# Mutating a minibinder against a Raoultella ornithinolytica fimbrial protein

The target is a fimbrial protein from Raoultella ornithinolytica.

Target sequence: MYWVNPKTTRVSFRNESCNISVKGPSTVNLQRINKSELLALSSGAATGKGKTIDMNITCPSELQGQKLTYWFNPKSSVTGDIGVMENAILPAPGGSGAKNVGIILKKEGNPVKFYDTDAYNITSLSLDQDISLTADYFKMNNDISDGLVKAVIEVVIQED

Starting minibinder: EDYFPYFEAAEAKLFSNFKIKGEIYGVIFFPNSPKSYEEYAEILIEQMKRLLKLLRKTKSKKERKEYRRLLKRDERRLFKVIIKIRDKRRRQQ

Computed backbone of the complex, before any changes:
Amino acid sequence: MYWVNPKTTRVSFRNESCNISVKGPSTVNLQRINKSELLALSSGAATGKGKTIDMNITCPSELQGQKLTYWFNPKSSVTGDIGVMENAILPAPGGSGAKNVGIILKKEGNPVKFYDTDAYNITSLSLDQDISLTADYFKMNNDISDGLVKAVIEVVIQED
Amino acid sequence: EDYFPYFEAAEAKLFSNFKIKGEIYGVIFFPNSPKSYEEYAEILIEQMKRLLKLLRKTKSKKERKEYRRLLKRDERRLFKVIIKIRDKRRRQQ
């Protein structure tokens, strides 16, 4: 355990706080993709079968103009590739998941950094603001199979 | 196995809402705004556990350096949160 200087990092809970929700269902379904379509693409290339996800953040008026930090905590397995979550559904013979197919999450075209509490913020809060993401298939390697694809991710907000 | 307790709870709710033969090609999002120091601490502890697992698995020096940086950040934040929990409990006694 290393020593932390508490004066240089501030975390506080206020009487008033923001809320975050997904616009629409929190389960976001991608369009179905054929194995051959995915094999024809470079890993991480847009497949045309992904989806945009909008998240809404609402805040009390007391927090207007203040900073909000947000970050991404995958709850399913991840790889070393930035923004990529492994398939949470096991492949055959133990399950029905697509082999070596995962999901890449992007923000403004860039793969999302996971677990990084410094990477993203809203510098001046309004009463209402959105975060927009895209989710798409990711080919881990060319040894893929047909099947279901699922990933699970937590999105955390924290007032400054 | 990469299941966490509250991930199991979310899957149970999702399962109860699905048809038996439903298909999943997607991402389940958990938006979270911790409302107490205890909730924030739980989030930090769980992501630190995940980062430690990643650190043990990765072979890349660049990735190991990044995961250590993120772990140190989380440790600093958790230390501050624990102090806040302790101070709150002392005032309530």

Every structure and binding outcome here is a computed prediction, and none has been measured.

## Round 1: F29L/L71F

With F29L/L71F, the binder is predicted to bind far more weakly than the starting design. Binder F29 lies in strand 1, which pairs with the target's strands, and its ring rests among hydrophobic target residues including V28, I53, L105 and I153. The pose shifts, and L29 lies against target T27, K150 and V152 instead. Leucine may fill the original pocket less well, but L71F in helix 3 could also contribute, although neither residue there keeps a steady hold on the target.

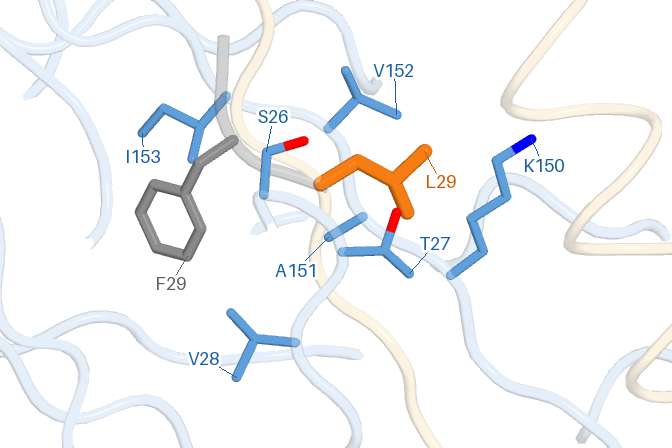
F29L near target V28, K150, V152 and I153, with the old side chain in gray, the new one in orange and target residues in blue. In every panel, a dashed line is a polar contact in that particular model; the description keeps to bonds found in a majority of the models.

## Round 2: Y37M/L70F

Y37M/L70F underperforms the starting design in silico. In binder helix 2, Y37 leans on target F13, an aromatic contact that methionine does not replace. In helix 3, F70 touches target Y115 and D116 just as leucine does, so the larger side chain finds no new partner. The pose also shifts, and the two mutations' effects cannot be separated.

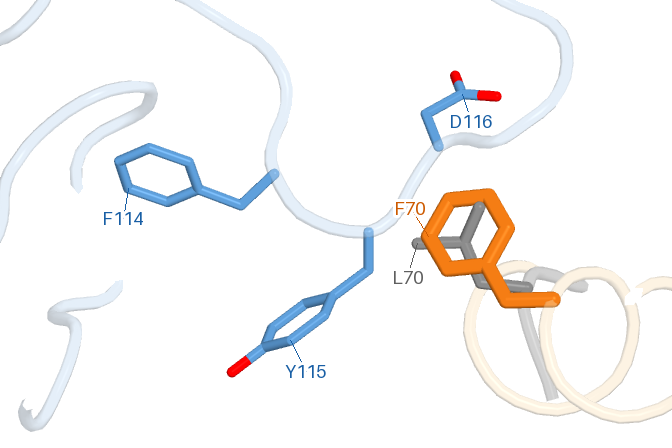
L70F beside target F114, Y115 and D116.

## Round 3: G26A/K80R

Predicted affinity is much lower for G26A/K80R. Binder position 26, in strand 1, keeps its backbone hydrogen bonds to target V149 and A151, but the pose moves and binder I24 leaves target K150. In helix 3, K80 only grazes target T9 and R10, and arginine finds no lasting partner. Alanine's methyl group may crowd a spot suited to glycine, though the contacts do not establish this.

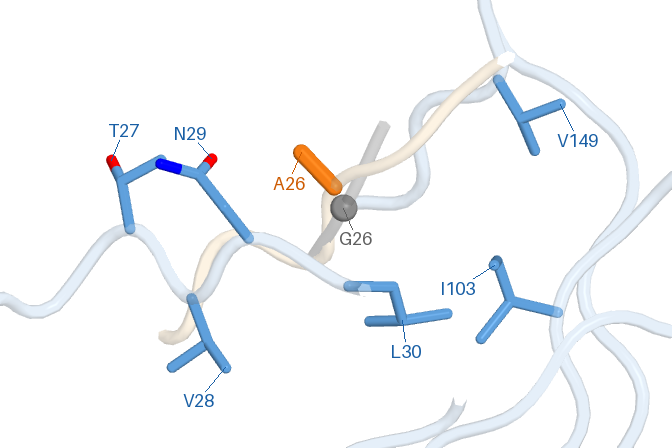
G26A near target V28, L30, I103 and V149.

## Round 4: F7L/P34V

The pair F7L/P34V comes out far behind in the prediction. Both positions lie in binder loops, where F7 covers target V152 and P34 sits against target F13 and V156. Neither replacement makes steady contact, and the binder adopts a different pose. Losing an aromatic ring or proline's backbone restraint could matter, but this round cannot tell which.

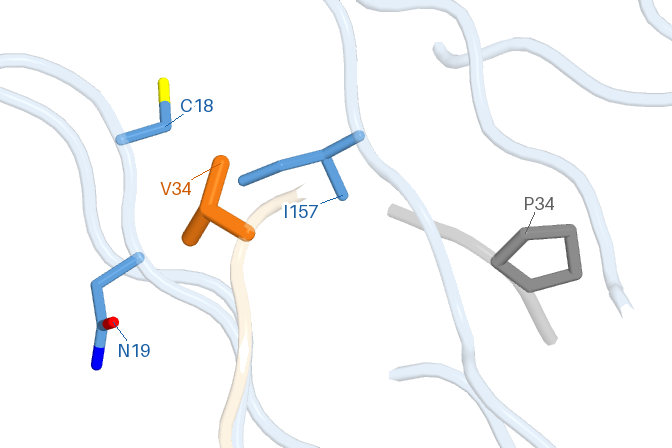
P34V near target C18, N19 and I157, with the old binder laid onto the new pose.

## Round 5: V27L/S33R

V27L/S33R ranks far below the starting design. Originally, binder V27 pairs its backbone with target V28 and tucks against target I103 and A151, while binder S33, in the following loop, hydrogen-bonds to the backbone of target C18. Both replacements are bulkier, and leucine favors strands less than valine does. The prediction cannot place this variant reliably, so there are no new contacts to interpret.

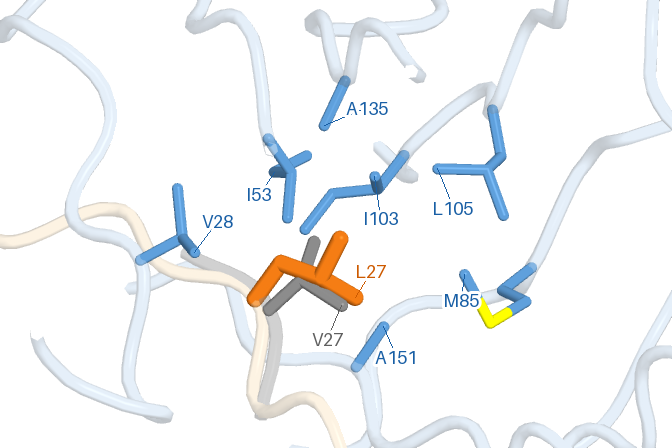
V27L with target residues including V28, I103 and A151.

## Round 6: G22D

G22D outperforms the starting design in silico and becomes the running best. Binder G22, in the loop just before strand 1, has no steady target contact. D22 makes backbone hydrogen bonds with target K35 and D146, despite bringing its negative charge near D146. As the pose shifts, binder E23 pairs with target G147 and binder I24 with target I33, while binder Y25 gives up its pairing with target L30.

The strand appears to slide along its partners, and aspartate may stabilize that alignment. The new backbone bonds cannot be the whole explanation, because glycine makes the same ones in the shifted poses of rounds 1 and 2.

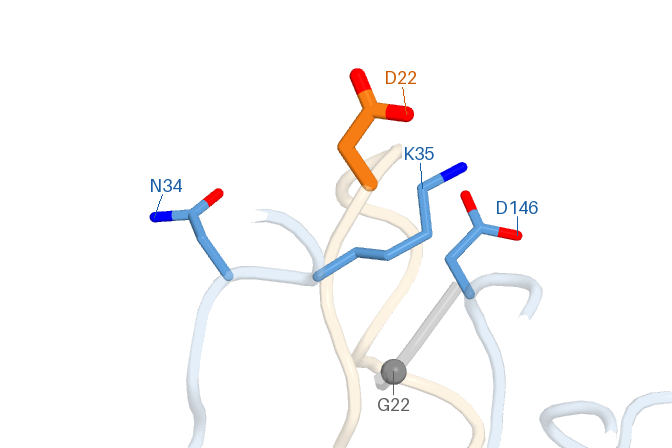
G22D beside target N34, K35 and D146, with the old binder laid onto the new pose.

## Round 7: F4M/Q47Y

Adding F4M/Q47Y to the running best lowers predicted affinity sharply. Binder loop position 4 stays clear of the target with either residue. In helix 2, Q47 hydrogen-bonds to target W71 and lies against target N73 and Y115, whereas Y47 ends up at target T58, C59 and L127 in a shifted pose. Tyrosine may be too large for the glutamine's site, though F4M is not tested separately.

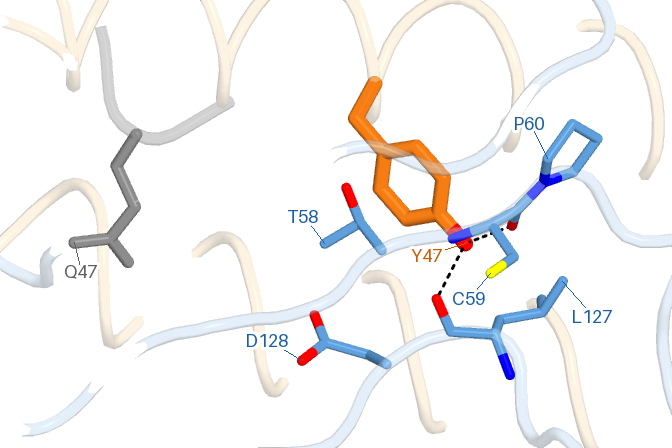
Q47Y near target T58, C59 and L127, with the old binder laid onto the new pose.

## Round 8: P34K

P34K ranks about level with the running best, which stays unchanged. The binder loop loses proline's contact with target V156, and lysine only brushes target N19. Next door, binder K35 trades a hydrogen bond to target N19 for a salt bridge with target E154. These changes may offset each other, and proline appears dispensable in this pose.

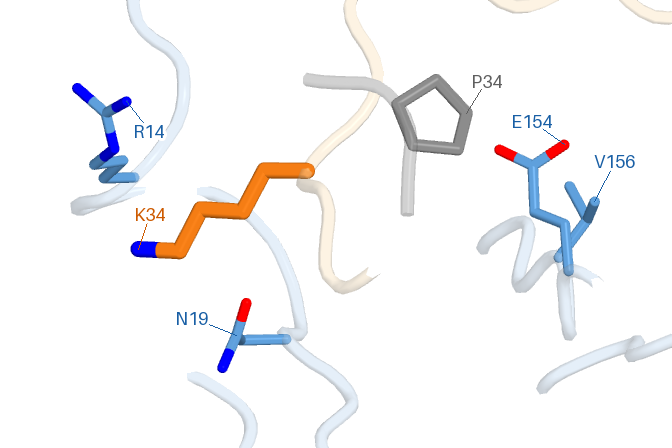
P34K near target R14, N19, E154 and V156.

## Round 9: L54V

L54V alone is predicted to bind much more weakly than the running best. From binder helix 2, L54 reaches target V78, while the shorter valine makes no steady contact. Binder Y25 gains a contact with target L148, evidently without compensating. Leucine's reach probably matters, and valine's branching close to the backbone also suits a helix less well.

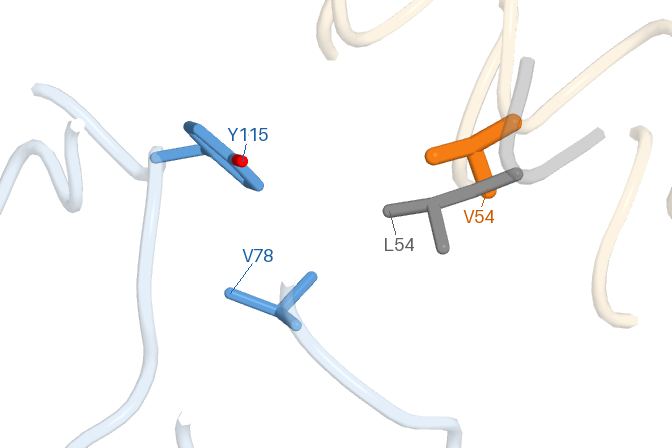
L54V near target V78 and Y115.

## Round 10: R69Y/R77S

The double mutation R69Y/R77S underperforms the running best by a wide margin in silico. Both arginines project from binder helix 3 toward an acidic target loop. R69 forms a salt bridge with target D116, and R77 forms one with target D118 while hydrogen-bonding to target Q158. Y69 has no steady partner, and S77 just skims target T117. Lost charge pairing is a likely cause, although neither arginine's share is isolated.

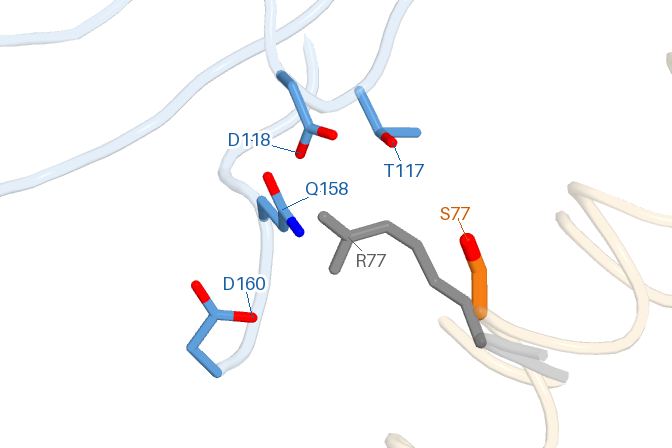
R77S near target T117, D118, Q158 and D160.

## Round 11: E8K

Predicted affinity is essentially unchanged by E8K, and the mutation is not kept. Neither glutamate nor lysine at this binder loop position engages the target steadily. A salt bridge between binder E11 and target K150 disappears, which suggests that this interaction contributes little.

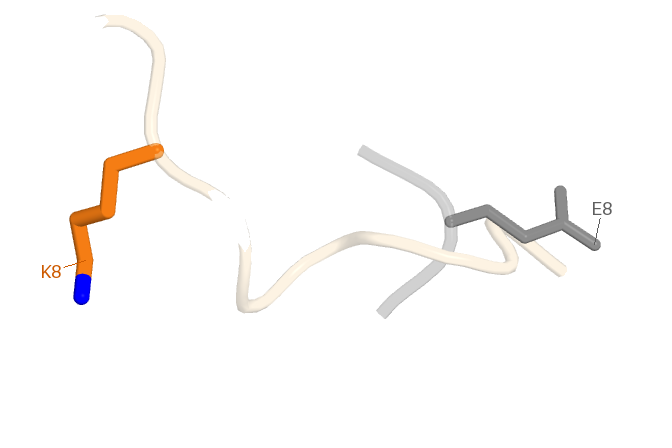
E8K, with the old binder laid onto the new pose and no target residue close enough to draw.

## Round 12: I43K

I43K comes out well behind the running best in the prediction, by a large margin. In binder helix 2, isoleucine's hydrophobic contact with target V156 gives way to a lysine salt bridge with target E154. The pose shifts, and binder Q47 loses its hydrogen bond to target W71. A charged side chain is costly to shield from water, so the new bridge may not repay the packing it displaces.

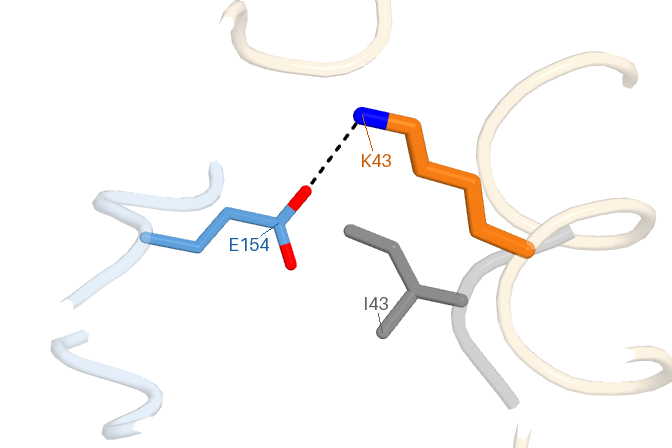
I43K beside target E154, with the old binder laid onto the new pose.

## Round 13: L51T

With L51T, the design ranks much lower than the running best. Binder L51, in helix 2, rests against the ring of target Y115, and the smaller, polar threonine loses that contact. In the shifted pose, binder Q47 also lets go of target W71 and Y115. Leucine probably helps seat this whole stretch of helix.

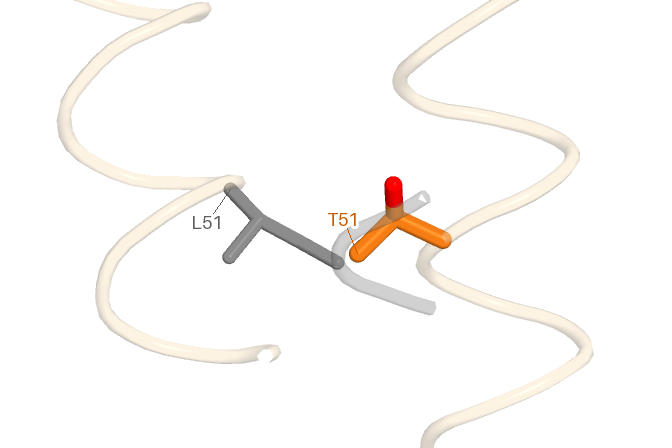
L51T, with the old binder laid onto the new pose and no target residue near enough to show.

## Round 14: V27L/S33E

V27L/S33E has far lower predicted affinity than the running best. Binder strand position 27 now faces target T27, N29 and K150, and leucine keeps the backbone bonds to target V149 and A151 but loses touch with N29. Binder S33 sits loosely near target E154, where glutamate could be repelled, and E33 makes no steady contact. Both designs carrying V27L fare badly, but each also replaces S33, so the cause remains open.

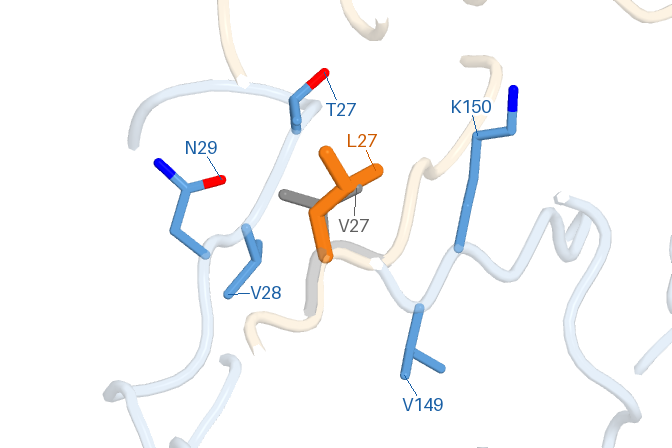
V27L beside target T27, N29, V149 and K150.

## Round 15: E66K/D74E

The binder carrying E66K/D74E is predicted to bind far more weakly than the running best. In binder helix 3, E66K removes a negative charge close to target D116, but lysine gains no steady partner. Binder position 74 only grazes target Y115 with either acid. These local contacts do not explain the drop, though binder Q47 again loses its hold on target W71 and Y115.

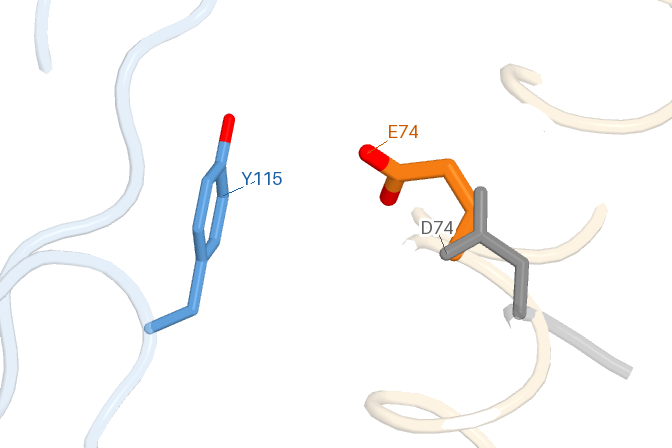
D74E near target Y115, with the old binder laid onto the new pose.

## Round 16: E63N/L70R

E63N/L70R comes out ahead in the prediction and joins G22D in the running best. Both positions are in binder helix 3. E63 lightly touches target G80, and N63 has no steady contact. L70 lies against target Y115 and D116, whereas R70 forms salt bridges with target D81 and D116 and a hydrogen bond to the backbone of target F114.

Arginine's long, positively charged side chain plausibly suits this acidic patch, offering bonds that the phenylalanine of round 2 cannot make. Removing E63's negative charge may help too, so the gain belongs to the pair.

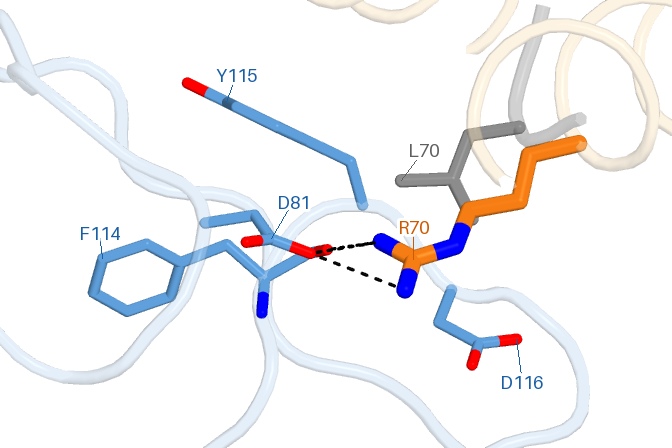
L70R among target D81, F114, Y115 and D116.

## Round 17: F18Y/R50K

F18Y/R50K ranks far lower than the new running best and is dropped. In a binder loop, F18 touches target R32 and L148; tyrosine adds a hydrogen bond to R32 but loses L148. In helix 2, K50 stays against target Y115, but its backbone partner is target P74 rather than the K75 that arginine binds. Binder Y67 and R70 both lose target D81, so one or both of these conservative changes may unsettle the nearby helix.

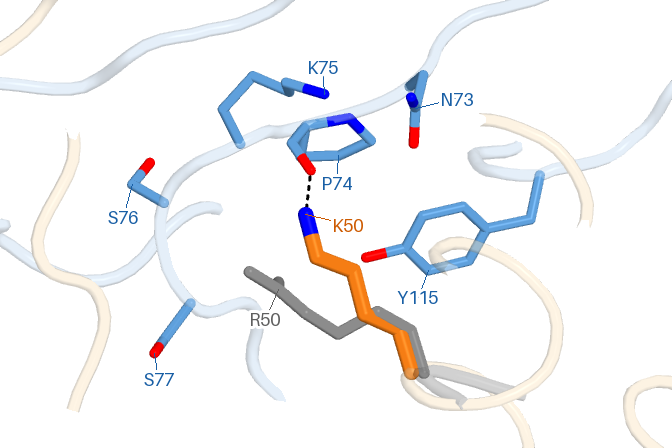
R50K near target P74, K75 and Y115.

## The resulting design

The best design overall carries G22D/E63N/L70R. It outperforms the starting design in silico, and its interface is predicted with confidence.

Final sequence: EDYFPYFEAAEAKLFSNFKIKDEIYGVIFFPNSPKSYEEYAEILIEQMKRLLKLLRKTKSKKNRKEYRRRLKRDERRLFKVIIKIRDKRRRQQ

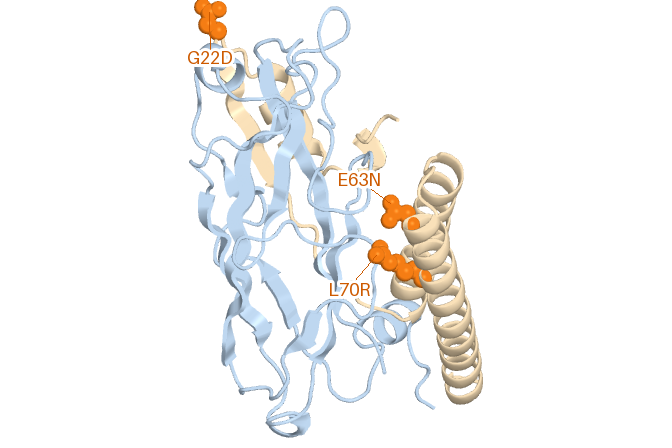
The whole final complex, with the target in pale blue, the binder in pale orange and the side chains that differ from the start as orange spheres.

## What the predictions favor

The modelled interface centers on a binder strand, roughly D22 to F30, whose backbone pairs with target S26 to K35 on one side and G147 to I153 on the other. In the final alignment, large hydrophobic side chains at binder I24, I28 and F30 anchor it, with F30 occupying much of the pocket that F29 fills at the start. The predictions favor aspartate over glycine at binder position 22. G26, V27 and F29 are safest left alone, although each is changed only as part of a pair.

Binder helix 2 calls for hydrophobic side chains with enough reach: I43 against target V156, L51 against target Y115 and L54 against the target loop around G80. Single mutations provide the clearest evidence at these positions. Between them, the polar Q47 hydrogen-bonds to target W71, a bond lost in several of the poorer designs.

On binder helix 3, the predictions favor arginines at 70, 73 and 77 facing target D81, D116 and D118, with N63 accompanying R70. Binder positions 8 and 34 tolerate lysine without benefit. The changes to avoid are shortening the helix 2 leucines, trading hydrophobic packing for a salt bridge and stripping arginines from the acidic patch. Even a chemically similar replacement deserves a check of the whole pose, since contacts far from it can be lost.